Reading a nanobody interface, swap by swap

How can a small protein grip a surface where acidic side chains lie among oily ones? Covering nonpolar groups releases water and generally helps, but burying a carboxylate is costly unless it gains a polar partner. A nanobody faces this problem at a largely helical site on the core-binding (CB) domain-containing protein from Aphanomyces.

Target sequence: MSDLRDFTIETARRNRISASTRQGYTSGINQVVKWAKLVGKNHLVMFNSVDQSTVTLNLQVFLYSDFLDFIVWAVRQKSVQVGTLNSYRSAVKSLYKDQNIDLPEEYDTEMKTIFSGIRKTVAQNLQSGDKDYTGEFVIA

Starting nanobody: QVQLQESGGGLVQAGGSLRLSCAVSGIAVSELYPYWYRQAPGKQRELVAIIITNGVPIYADSAKGRFTISRDNTKNTVYLQMDNLKPEDTAVYYCNARLGRDKYWGQGTQVTVSS

The two are predicted to dock like this:
Amino acid sequence: MSDLRDFTIETARRNRISASTRQGYTSGINQVVKWAKLVGKNHLVMFNSVDQSTVTLNLQVFLYSDFLDFIVWAVRQKSVQVGTLNSYRSAVKSLYKDQNIDLPEEYDTEMKTIFSGIRKTVAQNLQSGDKDYTGEFVIA
Amino acid sequence: QVQLQESGGGLVQAGGSLRLSCAVSGIAVSELYPYWYRQAPGKQRELVAIIITNGVPIYADSAKGRFTISRDNTKNTVYLQMDNLKPEDTAVYYCNARLGRDKYWGQGTQVTVSS
Repeated sequence: MSDLRDFTIETARRNRISASTRQGYTSGINQVVKWAKLVGKNHLVMFNSVDQSTVTLNLQVFLYSDFLDFIVWAVRQKSVQVGTLNSYRSAVKSLYKDQNIDLPEEYDTEMKTIFSGIRKTVAQNLQSGDKDYTGEFVIA
Repeated sequence: QVQLQESGGGLVQAGGSLRLSCAVSGIAVSELYPYWYRQAPGKQRELVAIIITNGVPIYADSAKGRFTISRDNTKNTVYLQMDNLKPEDTAVYYCNARLGRDKYWGQGTQVTVSS
């Protein structure tokens, strides 16, 4: 029965999504980490427990409000598309699941409303012909 | 102790305006992330507006273009300016604020919009 020792709760939790999907989520988390370092919020970052040469989010201190601050920052970057915002949300939600930390309820109850407003604003600007719009209001 | 007290509700005719105030005591309003929620009879409480870091306002679809959230650090007060009010805006409006993982609620103020 040595093979049963390979099936832990943690292994089952991590295997709930494909390796390709997990790699995409890691890329999204790396953007949140980049933002946190750029704005001087290094307390939101910790060394990865599996690979000490890499970093991830410290979900014990990372707040829903920190994620909203990141989203506003990301929207102000020129190359961020609306679909990318949803990928960031998914990546953060997946990280909560990986670490078995309860997801703040706002990710399911409020963020859909907030993202809908942001998506509509971006879509309206694309209809006006502003191909360079990245989520900020563009005057002329 | 952090306390929030809403005021400025009342009865108004459709097309009218109201300004709600949320007086904050026990902490500077600049250290909080203020929210406005509302709850109509028989409905779930819903987000109306929020100010996040650096003063950026975000609005629910139902509020966008008609409502304005703001804060005045000198008066330690959060505002919700509501214009072009509709009967559908009838609800109890709640101020909420967050500091870290702590959430603070006011007791609510009634807004009633008559047709």

All structures and binding outcomes here are computed predictions, not experimental measurements. Numbering runs sequentially along each chain, with no antibody scheme. Each mutant is made from, and compared with, the best design so far, called the reference.

Q: What does I to L at position 58, in the binder's CDR2, do?

A: It is strongly disfavored by the calculation, so the reference stays. I58 rests against target I114, whereas the mutant cannot be placed reliably. The contacts do not explain why moving a methyl branch costs so much.

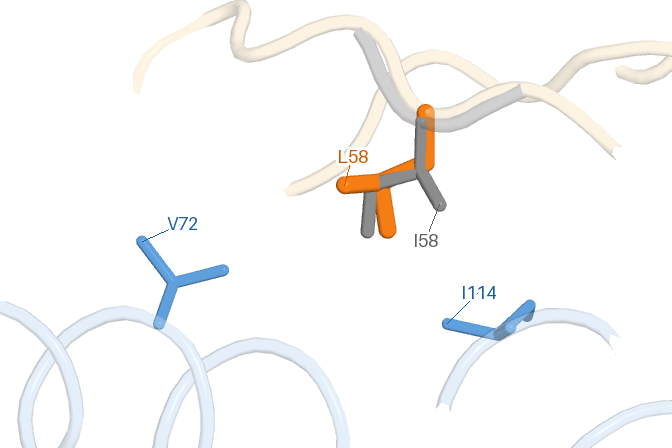
I to L at 58, overlaid on the earlier pose near target V72 and I114, with the old side chain gray, the new one orange and target residues blue. Here and below, any dashes link polar atoms that lie close in one sampled model; some don't hold up in repeat predictions, and the text doesn't count them.

Q: What about I to T at position 52 with P to M at position 57, both in CDR2?

A: This pair is expected to enhance affinity greatly and becomes the reference. I52 lies against target L68 and V72, while the smaller, polar T52 only grazes D69 and V72. P57 has no lasting partner, and M57 brushes target E136, V138 and I139. Binder Y33 gains packing with target L68 and D69, although T53 loses its packing with D69 and binder D61 its hydrogen bond to target S116. Replacing proline frees a backbone NH, which may help, but neither swap can be credited alone.

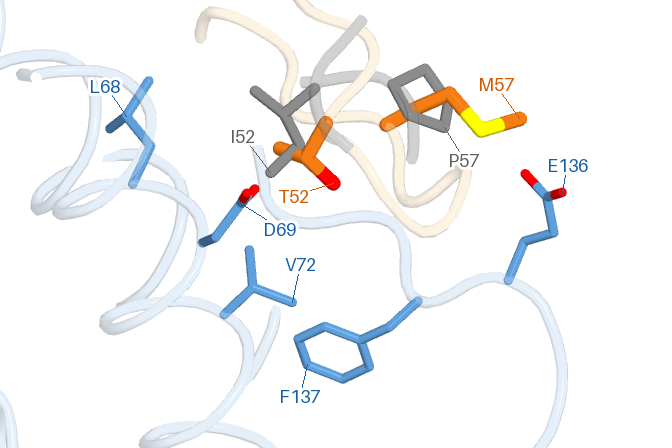
I to T at 52 and P to M at 57, with target L68, D69, V72, E136 and F137.

Q: How does Y to P at position 33 in CDR1 fare with G to L at position 100 in CDR3?

A: The calculation strongly disfavors the pair, and it is dropped. Y33 covers target S65, L68 and D69 and hydrogen-bonds to D69, while proline keeps only S65. L100, like the glycine, just skims target L63. The binder shifts from target I114 toward F137 and I139, and its D61 loses a salt bridge to target K120. Losing the tyrosine is a plausible cause.

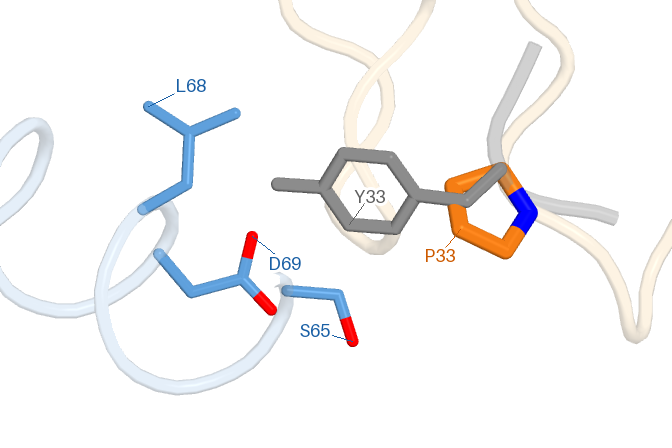
Y to P at 33, with target S65, L68 and D69.

Q: What follows from Y to Q at position 59 in CDR2 and R to Y at position 101 in CDR3?

A: Affinity is expected to fall sharply, and neither is kept. Y59 only grazes target G117, but R101 leans on target L63 and hydrogen-bonds to the backbone of L59 and Q60. The mutant has no dependable pose, perhaps because tyrosine cannot span backbone carbonyls as arginine can.

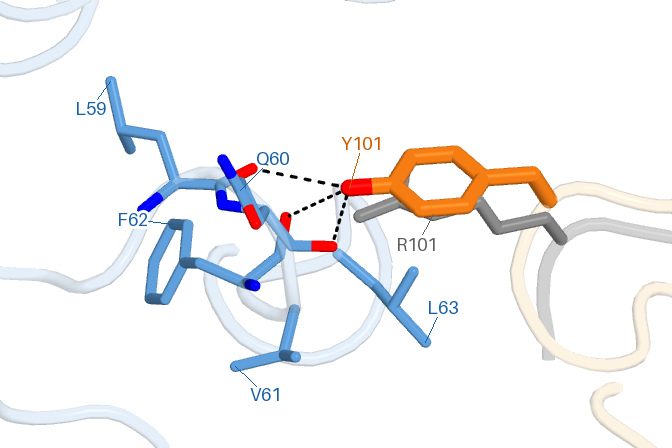
R to Y at 101, with target L59 through L63.

Q: And V to I at position 56 in CDR2, with G to D at position 100?

A: These are strongly disfavored by the calculation and set aside. V56 sits against target V72 and F137, and G100 lightly meets target L63. The mutant's placement is uncertain, so crowding at 56 and lost flexibility or added charge at 100 remain guesses.

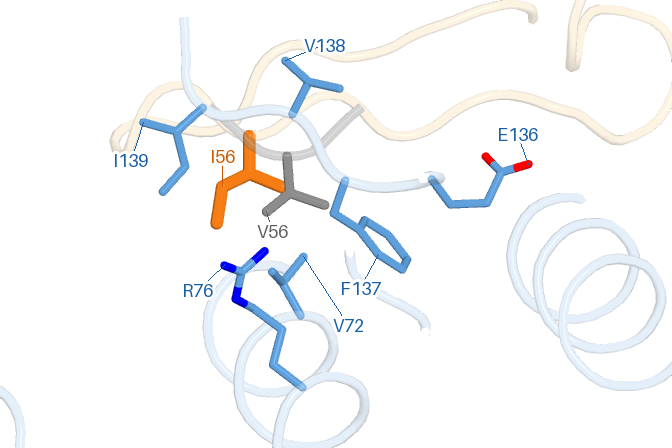
V to I at 56, with target V72, R76 and E136 through I139.

Q: What happens with Y to A at position 33 alone?

A: It is expected to reduce affinity greatly, so Y33 stays. Alanine has neither the ring that covers target S65, L68 and D69 nor a hydroxyl to offer D69, and no convincing pose emerges. This partly oily, partly acidic patch appears to suit tyrosine.

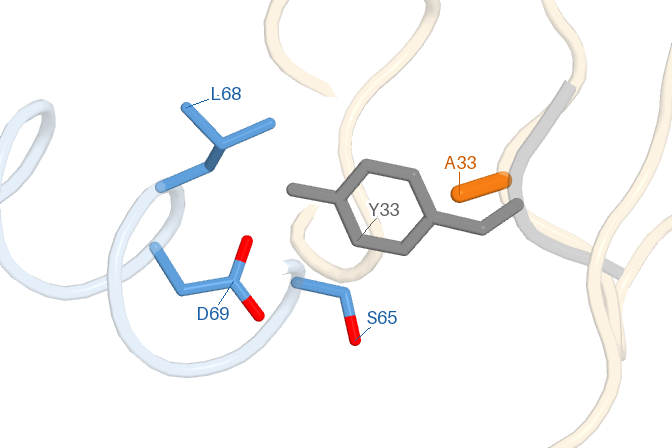
Y to A at 33, overlaid on the earlier pose near target S65, L68 and D69.

Q: How do N to D at position 54 in CDR2 and R to W at position 98 in CDR3 fare?

A: The calculation favors them, and both join the reference. Position 54 has no stable contact before or after. R98 forms a salt bridge with target E106, while W98 packs against both E106 and target Y64. Binder Y35 gains a hydrogen bond to target E110 and binder L47 reaches target I139, though binder Y37, I58 and K64 lose some packing. A broad ring may be worth more here than an ion pair, but the swaps are not tested separately.

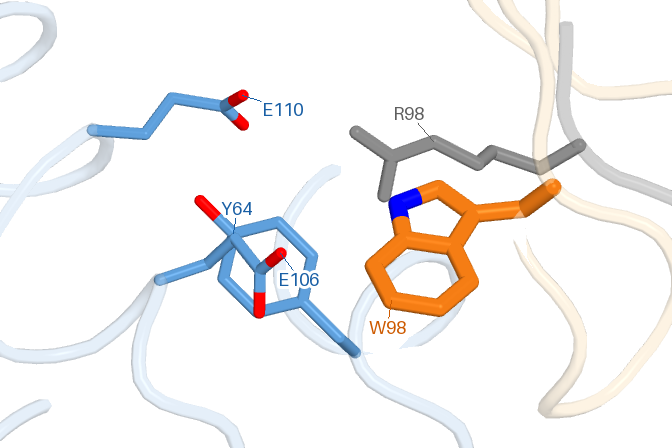
R to W at 98, with target Y64, E106 and E110.

Q: What does I to L at position 58 do in this reference?

A: It is expected to enhance affinity and is carried forward. I58 now lies against target F137 and I139, and leucine bridges V72 and I139, although binder D61 loses a backbone hydrogen bond to I139. The same swap is strongly disfavored in the starting design, so the intervening swaps have probably changed the space this side chain must fill.

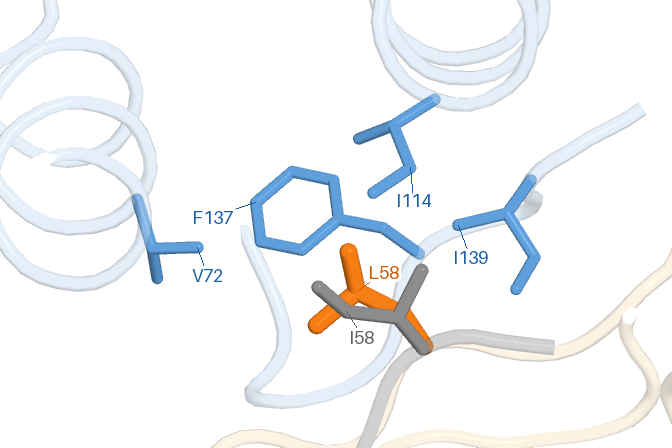
I to L at 58, with target V72, I114, F137 and I139.

Q: What about L to I at position 58 together with Y to F at position 59?

A: The pair is disfavored by the calculation, leaving the reference unchanged. I58 keeps target V72 but trades I139 for I114. Y59 rests on target E136 and pairs its backbone with F137 and I139, whereas F59 merely brushes I139. Binder M57 also loses its backbone bond to target G135. Together the swaps seem to peel CDR2 from the target's terminal strand.

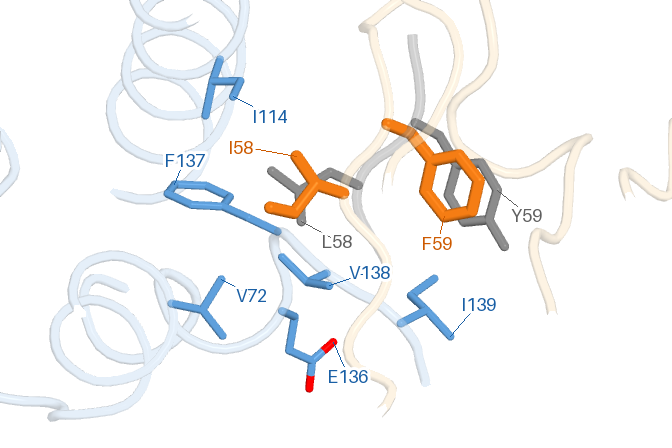
L to I at 58 and Y to F at 59, with target V72, I114 and E136 through I139.

Q: What comes of V to A at position 56 with Y to V at position 59?

A: They are favored by the calculation and make the new reference. A56 only skims target V72, R76, G135 and F137, where valine packs closely. V59 keeps the tyrosine's contact with target E136 and its backbone pairing with F137 and I139. New hydrogen bonds link the backbones of binder D61 and G65 to target I139 and E136, respectively. Smaller side chains, and valine's preference for strands, may let the chains settle together.

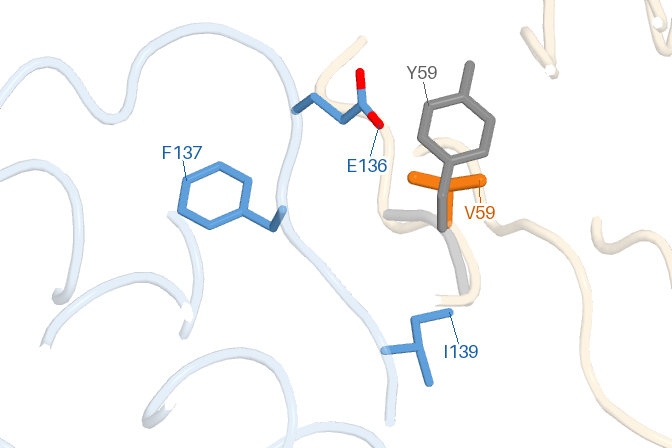
Y to V at 59, with target E136, F137 and I139.

Q: What is the effect of M to A at position 57?

A: Predicted affinity is essentially unchanged, and M57 stays. Alanine gives up packing with target E136 and a backbone bond to G135 but keeps the one to F137, while binder I50 gains contact with target I114. The backbone seems to matter more here than the side chain.

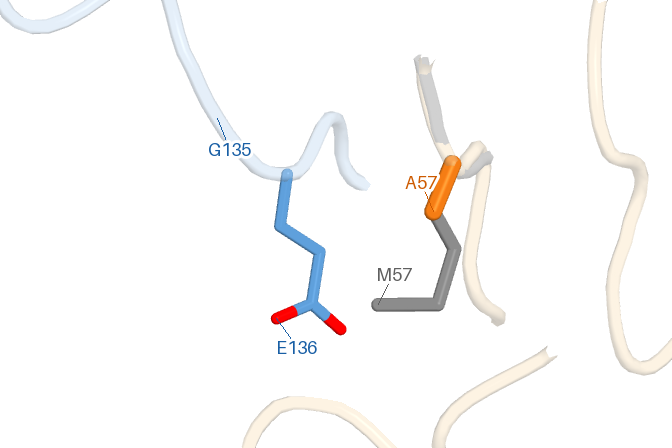
M to A at 57, with target G135 and E136.

Q: How about I to P at position 50 and T to R at position 53, both in CDR2?

A: They are expected to reduce affinity steeply and are discarded. I50 touches target I139, and T53 hydrogen-bonds to target D69 through both backbone and side chain. The mutant finds no trustworthy pose. Proline may distort the strand entering CDR2, and arginine may fit less well beside D69.

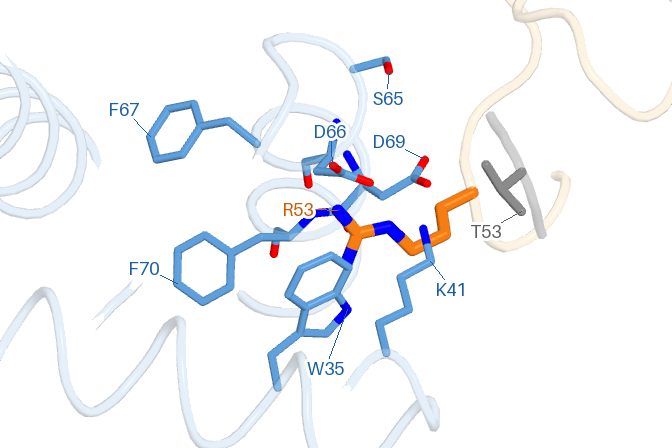
T to R at 53, overlaid on the earlier pose near target K41, S65, D66 and D69.

Q: What do Y to K at position 33 and K to Y at position 103, in CDR3, bring?

A: The calculation disfavors them heavily, and neither is kept. The binder adopts a different pose, with K33 grazing target D98 instead of the tyrosine's patch around D69. K103 lightly meets target E106 and E110, while Y103 has no lasting partner. This again suggests that Y33 helps to orient the binder.

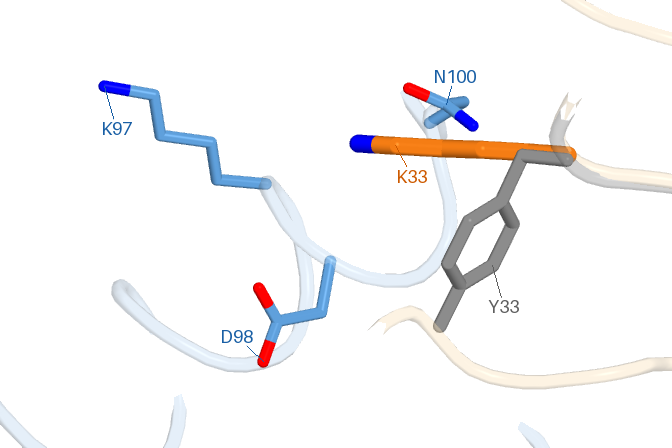
Y to K at 33, with the old binder overlaid on the new pose near target K97, D98 and N100.

Q: And Y to W at position 33 with R to D at position 101?

A: A large drop in affinity is expected, so the reference stands. No reliable pose replaces the one in which Y33 bonds to target D69 and R101 to the backbone of target L59, Q60 and F62. Tryptophan is bulkier and has no hydroxyl, and a carboxylate cannot donate hydrogen bonds to carbonyls. Either swap could be responsible.

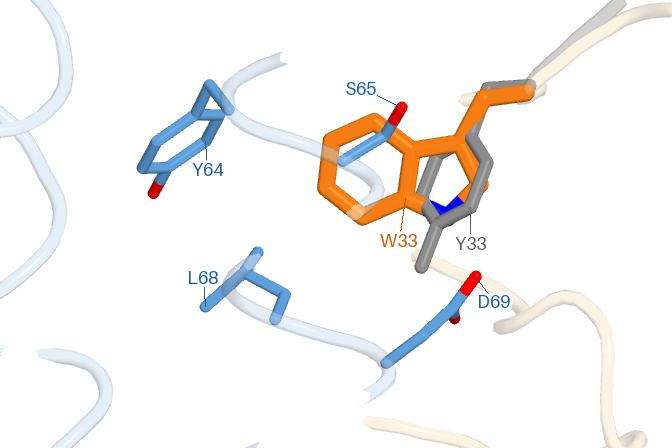
Y to W at 33, with target Y64, S65, L68 and D69.

Q: How does T to S at position 52 fare with L to V at position 58?

A: The mutant is disfavored by the calculation and dropped. S52 packs against target V72, which threonine only brushes. V58 exchanges leucine's partner, target I139, for V72, V75 and I118, and binder L47 gains target I114. Added helix contacts apparently do not make up for leaving I139.

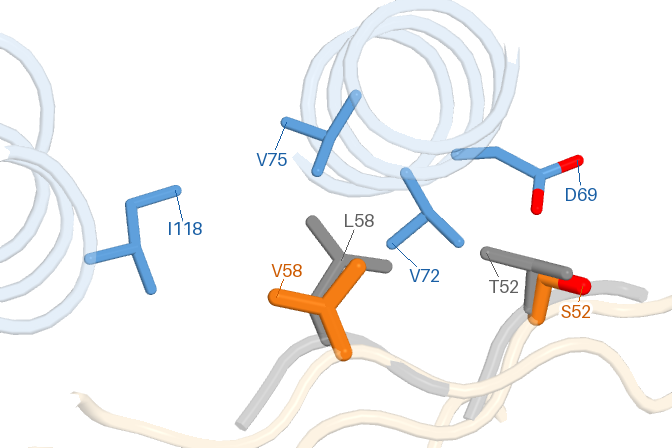
T to S at 52 and L to V at 58, with the old binder overlaid on the new pose near target D69, V72, V75 and I118.

Q: What does L to V at position 58 do by itself?

A: It is expected to reduce affinity, so L58 stays. Here valine keeps target I139 and adds F137, so leaving I139 cannot be the whole explanation. Binder L47 and T52 gain helix contacts, but V59 loses its packing with target E136. Leucine's longer reach may hold the paired strands in better alignment in this reference.

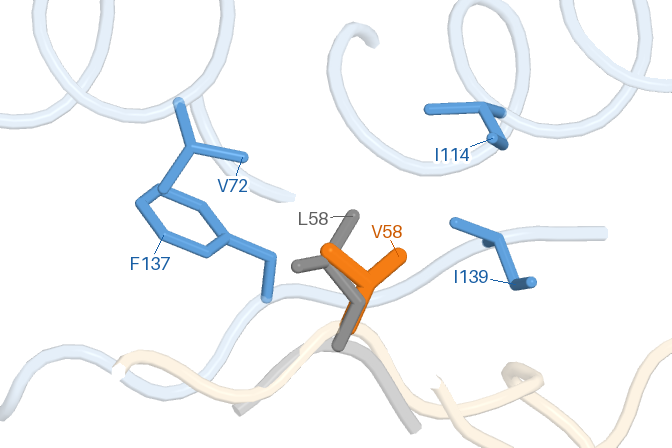
L to V at 58, with target V72, I114, F137 and I139.

Q: What about T to R at position 53 on its own?

A: The calculation disfavors it, and T53 stays. Arginine keeps the backbone bond to target D69 and replaces threonine's side-chain bond with salt bridges to target D66 and D69 and a hydrogen bond to S65. It also approaches the positive target K41. That repulsion, and the cost of ordering a long side chain, may outweigh the gains. The loss is milder than with proline at 50 included, suggesting that proline does harm of its own.

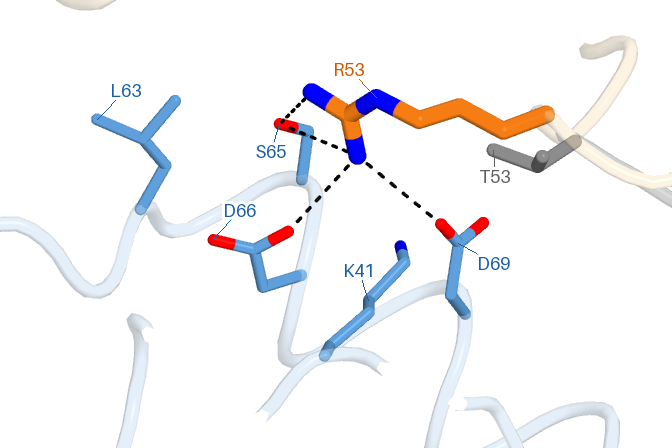
T to R at 53, with target K41, L63, S65, D66 and D69.

The best design overall carries I to T at 52, N to D at 54, V to A at 56, P to M at 57, I to L at 58, Y to V at 59 and R to W at 98. The calculation strongly favors it over the start, and its interface is predicted with confidence.

Final nanobody: QVQLQESGGGLVQAGGSLRLSCAVSGIAVSELYPYWYRQAPGKQRELVAIITTDGAMLVADSAKGRFTISRDNTKNTVYLQMDNLKPEDTAVYYCNAWLGRDKYWGQGTQVTVSS

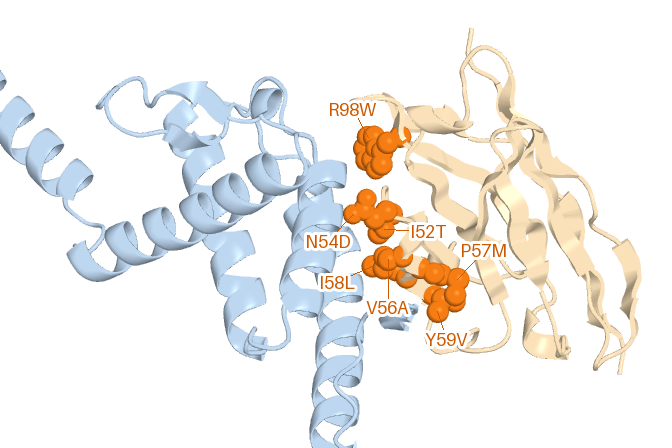
The whole final complex, with the target pale blue, the binder pale orange and side chains that differ from the start as orange spheres.

The predictions favor a binder that pairs its backbone, at positions 57, 59 and 61, with the target's G135 to I139 segment. Methionine and alanine serve about equally at 57, and the smaller A56 and V59 are favored together. Binder L47, I50 and L58 gather around target I139, with leucine preferred at 58 only in the later designs.

Elsewhere, the predictions favor neutral hydrogen-bond donors and aromatic rings against the target's acids. Binder Y33 and T53 meet target D69, binder Y35 and Y37 meet target E110, and binder W98 covers target Y64 and E106. Charge has specific places, with binder D61 facing target K120 and binder R101 reaching the backbone of target L59, Q60 and F62. The calculations argue against replacing Y33 or placing arginine at 53 and, on the evidence of paired swaps only, against replacing R101 or G100 or putting proline at 50.